# Editing a nanobody against UDP-2-acetamido-2,6-beta-L-arabino-hexul-4-ose reductase

A surface built largely from loops asks a binder to cover nonpolar side chains while satisfying the backbone groups and charges between them. This site on bacterial UDP-2-acetamido-2,6-beta-L-arabino-hexul-4-ose reductase posed that problem, with phenylalanines and prolines lying among acidic and basic residues. All structures and binding effects here were model predictions, and experiments might show otherwise.

Target sequence: MFPLTMNVDARGSFTELIKTANCGQISINISKPGITKGQHWHHSKWEIFIVVSGHGLIQERQIGTDEVFNFEVSGDKIEAIHMLPGYTHNIINLSDTENLVTVMWANESFDPKHPDTFGEIVERN

Starting nanobody: QLQLQESGPGLVKPSETLSLTCTVSGGSISGDYYFWGWIRQPPGKGLEWIGHINYYGSTNYNPSLENRVTISVDTSKNQFSLKLSSVTAADTAVYYCARWDERFGYDSHRGQGTLVTVSS

Here is the predicted structure of the unmutated complex.
Amino acid sequence: MFPLTMNVDARGSFTELIKTANCGQISINISKPGITKGQHWHHSKWEIFIVVSGHGLIQERQIGTDEVFNFEVSGDKIEAIHMLPGYTHNIINLSDTENLVTVMWANESFDPKHPDTFGEIVERN
Amino acid sequence: QLQLQESGPGLVKPSETLSLTCTVSGGSISGDYYFWGWIRQPPGKGLEWIGHINYYGSTNYNPSLENRVTISVDTSKNQFSLKLSSVTAADTAVYYCARWDERFGYDSHRGQGTLVTVSS
């Protein structure tokens, strides 16, 4: 048995669960009511988001386009949502009262010396 | 408590370089997960991410701006900066400096913003 590092702030938490050289990184994200996280895209990294508890909205938009794809997700009907390279994405906790719990799988571990994260707001107005 | 404050000229002439500095207080600019960056909001428009830099000097820029943008970090002064060259009226906006945390996504802390007007 060994402890994992929970990274906690006012918006909730993020915990890296498993990191591998070849199969990327699995993490768990906990968002408090009303919190939006993400608003970024990756040049080569892809991710899979699996909401396992709560009620949320995942939005994606391909960089250079205007169409926003919306995926309403919940722990009552567990679904895997793919964040492809070149799609800016976010995840929104739609509940006023409950946490949103998401399992996240990325094909690459985060490397602060070679970051592949670019900001862009999904809904530009 | 961590605070970010923008500084720089509020008026820039067309074709010149917009230059802003963000001073970080109440915390250190170092950290593996932190990105220090710039966001702007043109009048009547949504927020637009400009770019960010980490403690190691690695930068990522908005592709639509990348040929005009330079973001720099000075860890000894606990500051980072924006230079946007060849400005036009389209670059008039409120500019915010911000800290982005890779673990939480979007900006975790943002300055109060400074209006920069591009006008002849």

Residues were numbered sequentially along each chain, without an antibody numbering scheme. Initially, the binder's CDR1 and CDR2 loops lay mainly against target residues F110 to F118, while CDR3 reached target N7 to F14 and K37 to H40. Each candidate was made from, and compared with, the running best, at first the starting nanobody.

1. The first candidate combined N60F and E102T. Binder N60 had hydrogen-bonded to the target's T117 backbone and touched F118, while binder E102 had met target F110 and T117 and formed a salt bridge with K45. Predicted binding was weaker. No reliable pose emerged, so the loss of polar pairings was only a possible cause.

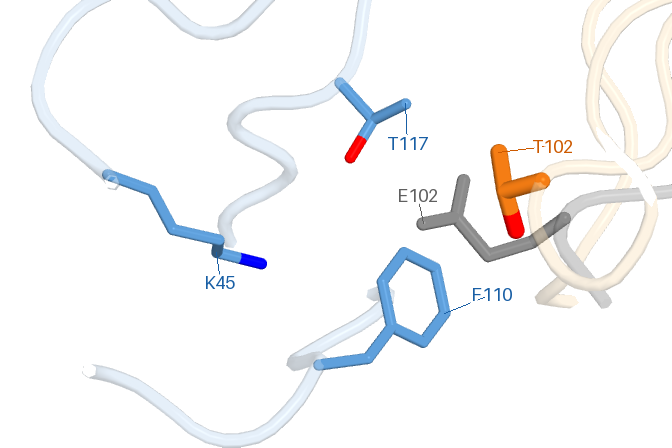
E102T is shown with the old side chain in gray, the new in orange, and target K45, F110 and T117 in blue. The close-ups each come from a single predicted structure, whose polar contacts are dashed; the text follows the consensus of the predictions, so the two can differ.

2. N54S and F104W replaced an asparagine bonded to the target's P112 backbone and a phenylalanine lying against target residues including N7, R11, F14 and K37. The pair brought a predicted gain and became the running best. Binder S54 only grazed P112, but W104 reached target G12, N29, S31 and I35 and made a backbone hydrogen bond with G38. The larger ring's reach plausibly outweighed the lost bond.

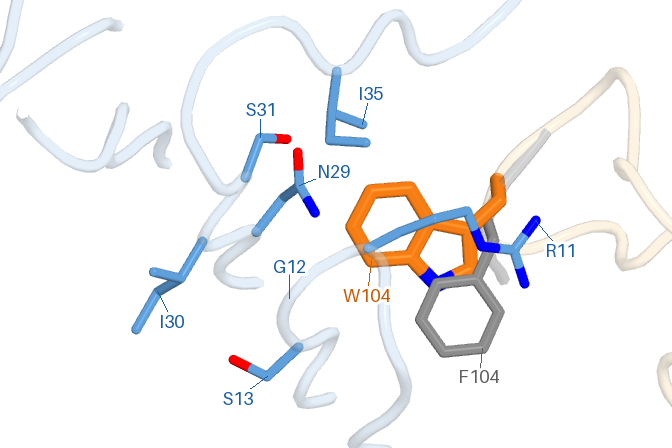
F104W is shown among target R11, G12, S13, N29, S31 and I35.

3. N60V, Y61E and D107W came next. Binder N60 had bonded to the target's T117 backbone, whereas Y61 and D107 had merely brushed target F118 and R11, respectively. A large predicted loss followed, and the binder could not be placed with confidence. Valine's inability to make a side-chain hydrogen bond may have contributed.

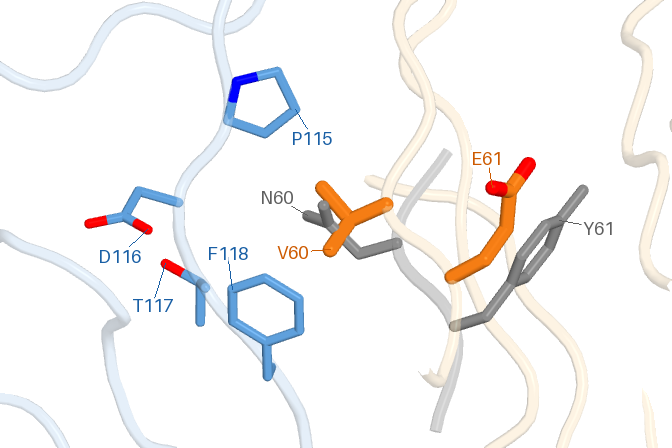
N60V and Y61E appear beside target P115, D116, T117 and F118.

4. S54N and W104F restored two starting residues, alongside S108D. Binder S54 and S108 had skimmed target P112 and R11, while W104 had spread from target R11 to N29 and I35. This candidate was predicted to bind more weakly. Although N54 recovered its hydrogen bond, F104 lacked tryptophan's reach and D108 sat near target D9. Either the smaller ring or repulsion between the acids could have been responsible.

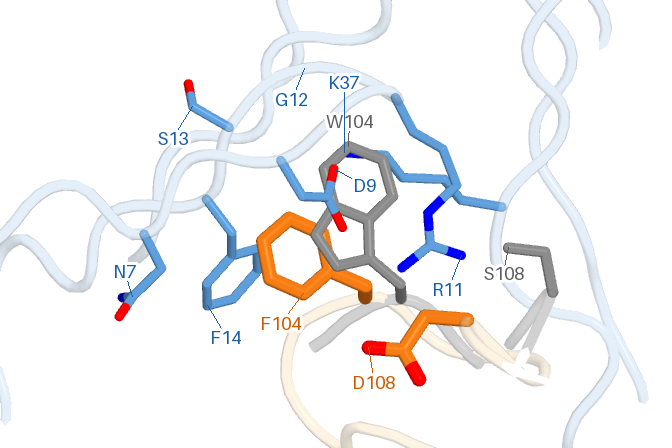
W104F and S108D are drawn with target N7, D9, R11, F14 and K37.

5. Y56N, S58T and R103Y altered two loops. Binder Y56 and S58 had together covered target P112, K113 and P115, and R103 had touched target F14 and bonded to N7 and K37. Predicted binding was much weaker. Without a trustworthy pose, the cause could not be traced to any one edit.

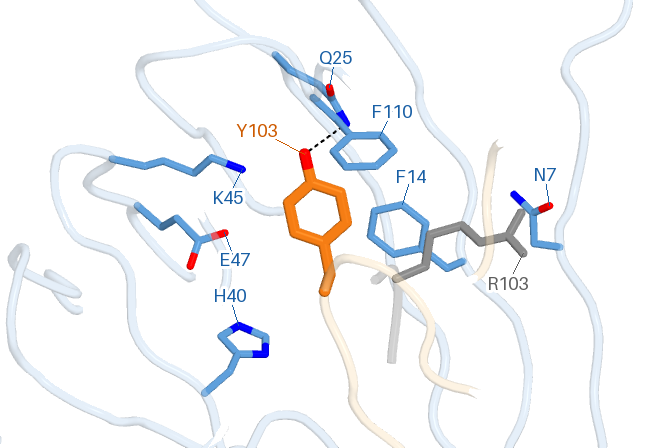
R103Y is shown with target N7, F14, Q25, H40 and F110.

6. Y34L accompanied W104F. Binder Y34 had no lasting target contact, while W104 had touched a patch including target N29, S31 and I35. The result was a predicted loss. L34 also stayed clear of the target, and F104 kept the backbone bond to target G38 but lost those three neighbours. This suggested that tryptophan suited this pose better, though an indirect effect of Y34L remained possible.

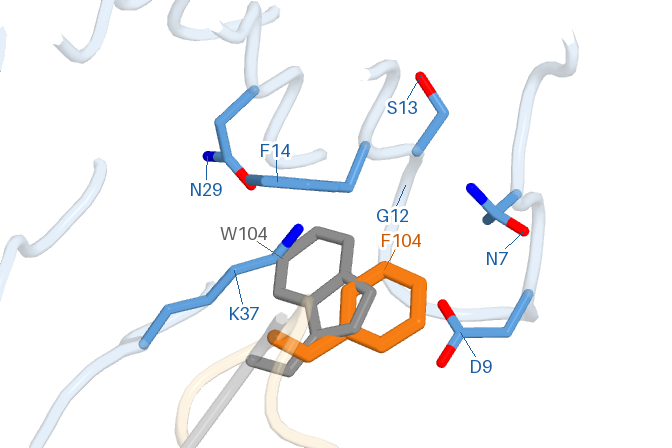
W104F appears with target D9, S13, F14, N29 and K37.

7. S54T and R103T changed a serine that scarcely reached target P112 and an arginine that had engaged target N7, F14 and K37. Predicted binding was stronger, and both edits were carried forward. Binder T54 bonded to the target's P112 backbone and rested on P112 and P115, while the T103 backbone bonded to target G38 and H40. The pose shifted, bringing binder Y33 and Y34 to target N7 and leaving W104 against target H40, T117 and G119. Better backbone pairing offered a likely explanation, though neither edit was tested alone.

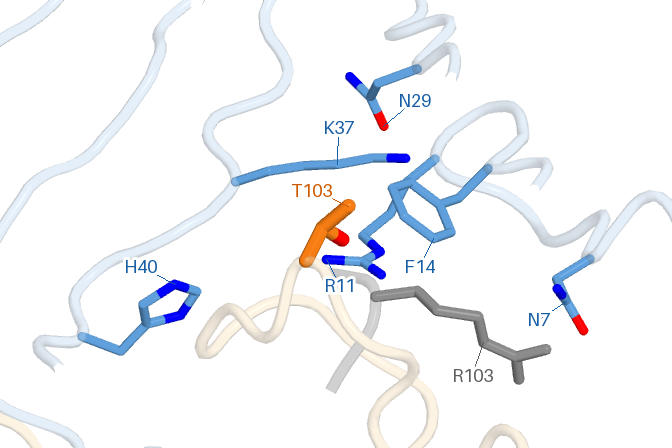
R103T is drawn with target N7, R11, F14, K37 and H40.

8. Y34L, T54N and W104L were applied together. Binder Y34 had bonded to target N7, T54 had held target P112 and P115, and W104 had covered target Q39, H40, T117 and G119. The predicted loss was large. The pose moved again: L34 made no steady contact, N54 kept only the hydrogen bond, and L104 touched only target K37. Reduced packing in both CDR2 and CDR3 probably contributed.

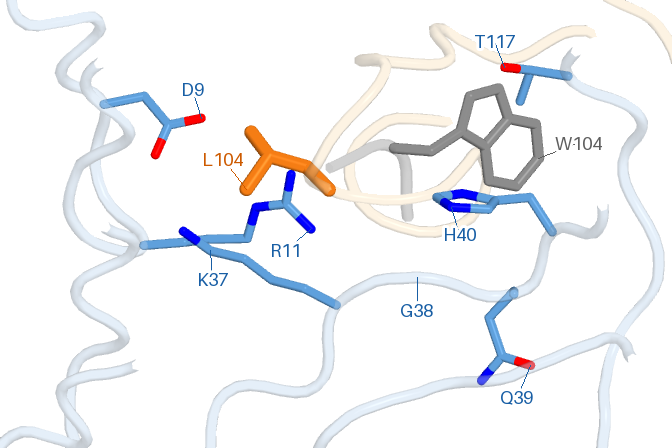
W104L is shown with target R11, K37, Q39, H40 and T117.

9. Y34D and Y106H replaced tyrosines that had, respectively, bonded to target N7 and leaned on target Q39 and I121. Binding was predicted to be far weaker. H106 kept the same partners, but D34 had no steady contact and binder Y33 swung back toward target E16 and F110. That rearrangement, or a more polar ring against I121, may have been costly.

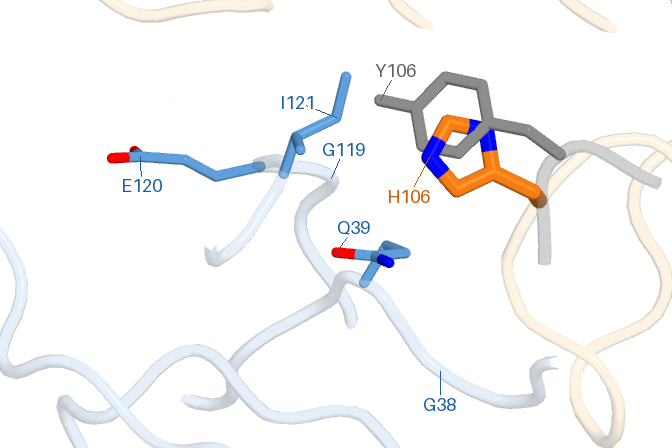
Y106H appears beside target Q39, E120 and I121.

10. This candidate carried Y33L, T54I and G105Y. Binder Y33 had touched target T5, N7 and E16, while T54 and G105 had bonded to the target backbone at P112 and G38. Predicted binding fell sharply. L33 and I54 settled on target F110 and P112, and Y105 on target Q39 and G119, but both hydrogen bonds disappeared. The new packing apparently did not make up for them.

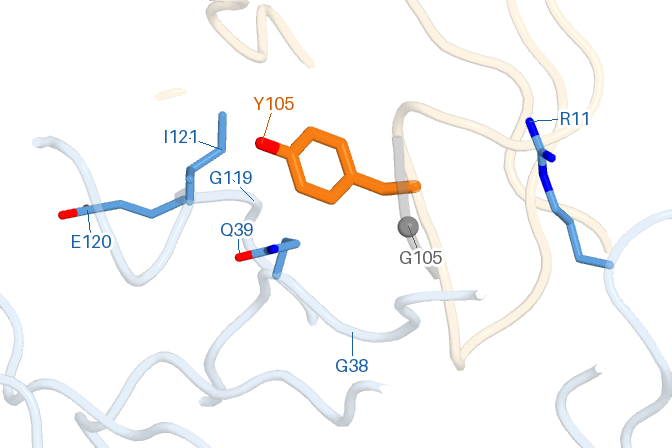
G105Y is drawn with target G38, Q39, G119 and I121.

11. Y33W and S58R enlarged two side chains. Binder Y33 had lain against target T5, N7 and E16, and S58 against target K113 and P115. Together the edits gave a predicted loss. W33 retained only target E16, while R58 preserved serine's contacts, including a bond to the K113 backbone. A poorer ring fit, or positive charge beside the target lysine, might have explained it.

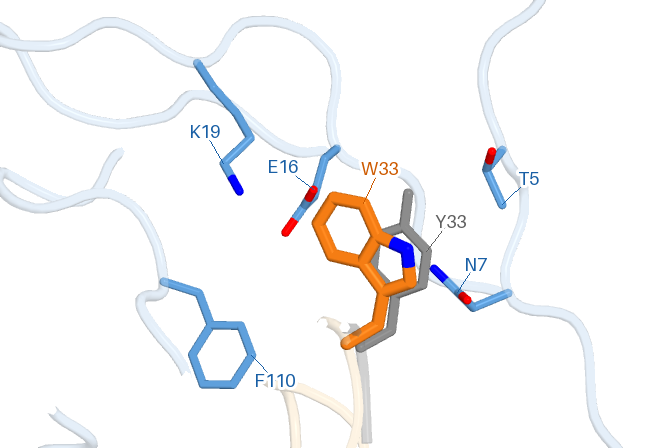
Y33W is shown with target T5, N7, E16 and F110.

12. T54N, T103R and W104R followed. Binder T54 had contacted target P112 and P115, T103 had bonded to target G38 and H40, and W104 had lain across target H40, T117 and G119. Much weaker binding was predicted, with no dependable pose. Two adjacent arginines may have been hard to accommodate near target R11 and K37.

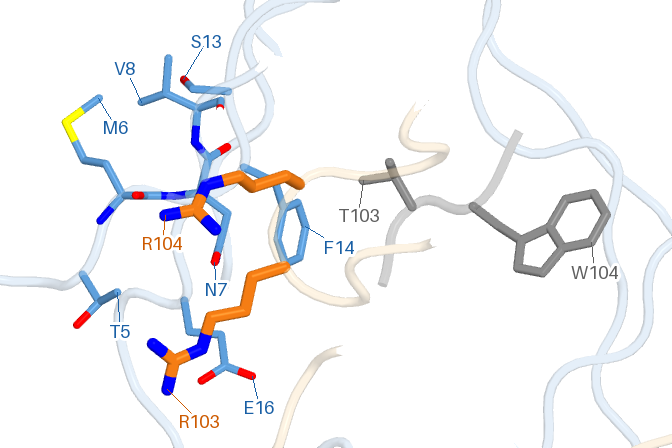
W104R and T103R are laid onto the earlier design's pose, with target N7, V8, S13, F14 and E16.

13. F35Y, N60I and Y61F were tried together. Binder F35 had touched target F110, P115 and T117, N60 had bonded to the target backbone at P115 and T117, and Y61 had grazed target F118. They produced a large predicted loss. Y35 added a bond to target T117 and F61 stayed peripheral, while I60 packed without either hydrogen bond. As in candidates 1 and 3, removing the asparagine's amide was a plausible cause.

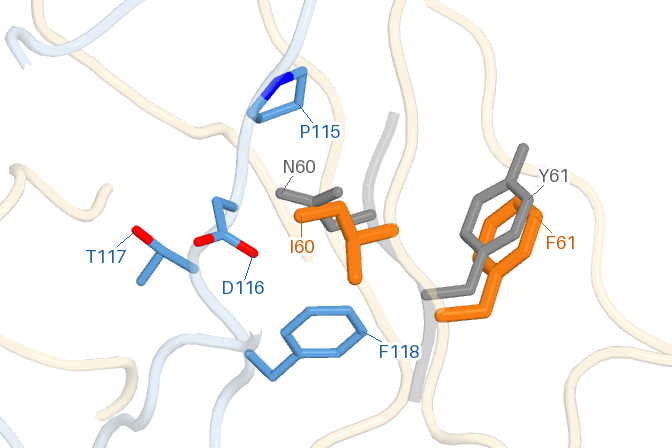
N60I and Y61F appear with target P115, D116, T117 and F118.

14. Y33I, S58A and Y106F each removed a hydroxyl group. Binder Y33 had touched target T5, N7 and E16, S58 had bonded to the target's K113 backbone, and Y106 had rested on target Q39 and I121. A predicted gain made this the running best. I33 touched only target N7, while A58 and F106 preserved their predecessors' packing. With several hydrogen bonds lost, the contacts did not explain the gain, although burying fewer polar groups might have helped.

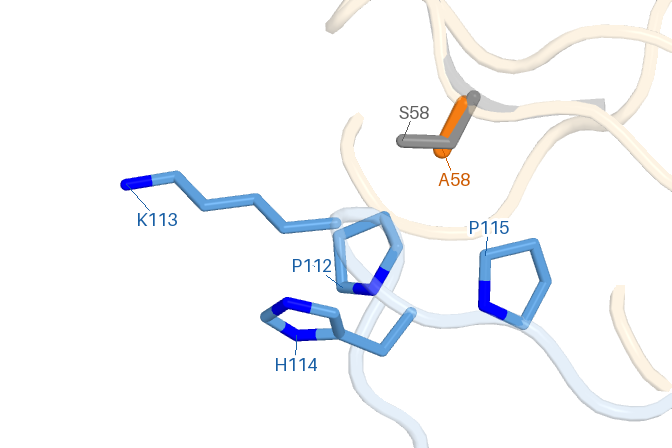
S58A is drawn beside target P112, K113, H114 and P115.

15. Y34R and Y61F changed residues that only skirted target N7 and F118, and E102R replaced an acid bonded to target Q25 and close to target E16. Predicted binding was far weaker. R34 and F61 remained marginal, and R102 formed a salt bridge with E16, yet binder D32, I33 and T54 lost packing on target P112, N7 and P115, respectively. Those losses may have outweighed the improved charge pairing.

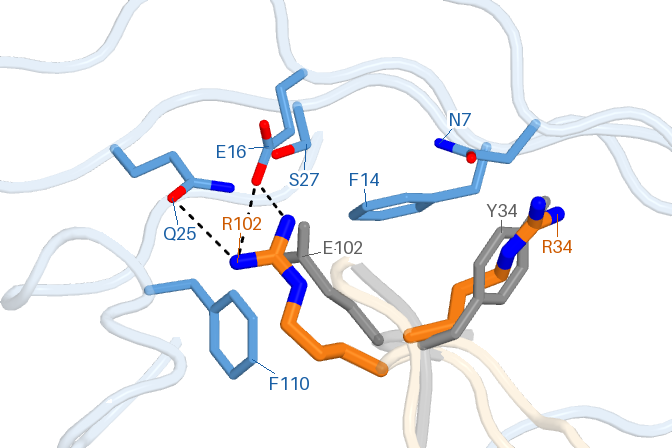
E102R and Y34R are shown with target N7, F14, E16, Q25 and F110.

16. A58S was paired with W104F. Binder A58 had touched target K113 and P115, and W104 had covered target H40, T117 and G119. Predicted binding was essentially unchanged, and the running best was retained. S58 regained its bond to the K113 backbone, while F104 kept tryptophan's partners and added target G38. In this pose the smaller ring seemed sufficient, unless the two edits offset each other.

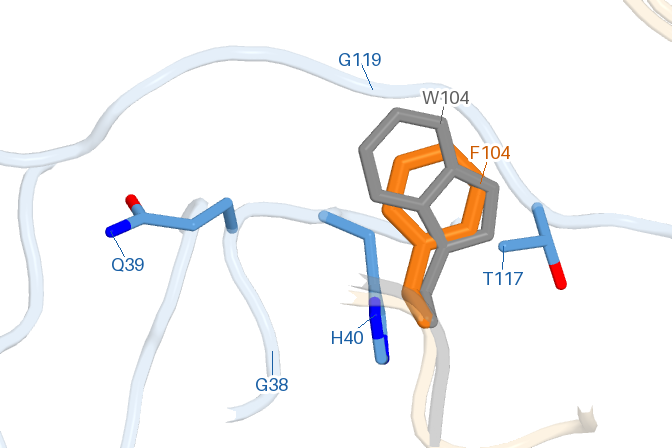
W104F appears among target G38, Q39, H40, T117 and G119.

17. E102M, W104Y and F106Y all fell in CDR3. Binder E102 had bonded to target Q25, W104 had covered target H40, T117 and G119, and F106 had touched target Q39 and I121. The combination weakened predicted binding. M102 lost the Q25 bond and Y104 left G119, although Y106 bonded to the target's E120 backbone. Binder H52 and N60 also lost their bonds to the target's T117 backbone, which may have added to the cost.

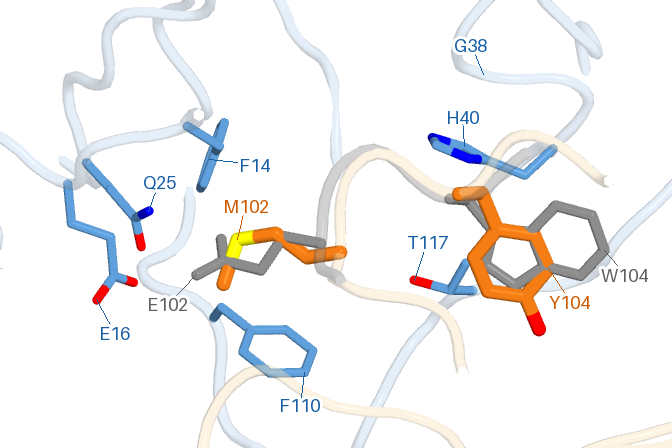
W104Y and E102M are drawn with target F14, E16, Q25, H40 and T117.

Candidate 14 was the best overall, carrying Y33I, N54T, S58A, R103T, F104W and Y106F relative to the start. Its predicted binding was far stronger than the starting nanobody's, and its interface was modelled with confidence.

Final sequence: QLQLQESGPGLVKPSETLSLTCTVSGGSISGDIYFWGWIRQPPGKGLEWIGHITYYGATNYNPSLENRVTISVDTSKNQFSLKLSSVTAADTAVYYCARWDETWGFDSHRGQGTLVTVSS

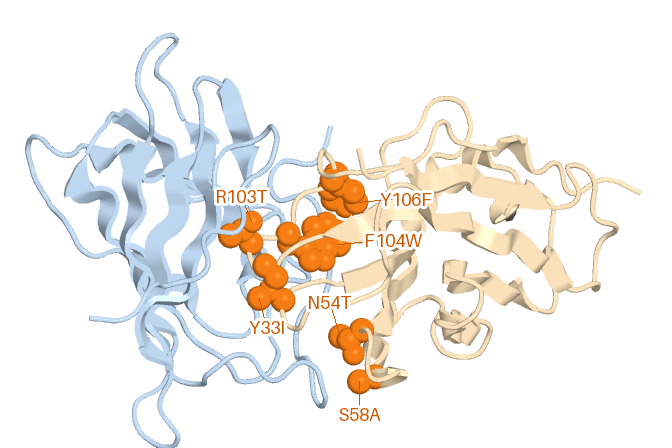
The final complex is shown with the target in pale blue, the binder in pale orange, and side chains that differ from the start as orange spheres.

The predictions favored a binder that combined hydrogen bonds to the target's backbone with close nonpolar packing, although grouped edits left each positional preference an inference. Along target F110 to G119, this meant threonine at binder position 54, which both bonded and packed, asparagine at 60, and a small residue at 58. Binder F35, W49, H52 and Y56 supplied the surrounding rings. In CDR3, the favored arrangement paired the backbones of T103 and G105 with target G38, set F106 against target I121, and placed an aromatic residue at 104. Tryptophan was favored there before the pose shifted, while phenylalanine appeared comparable afterward. Isoleucine served at binder position 33, against target N7.

The predictions disfavored candidates that exchanged the hydrogen-bonding side chains at binder positions 54 or 60 for hydrophobic ones, put tyrosine at 105, or placed leucine or arginine at 104. Every candidate that replaced binder Y34 or E102 also lost ground, even when it created a salt bridge. An added contact was therefore a poor guide to predicted binding unless the backbone pairing and packing around it survived.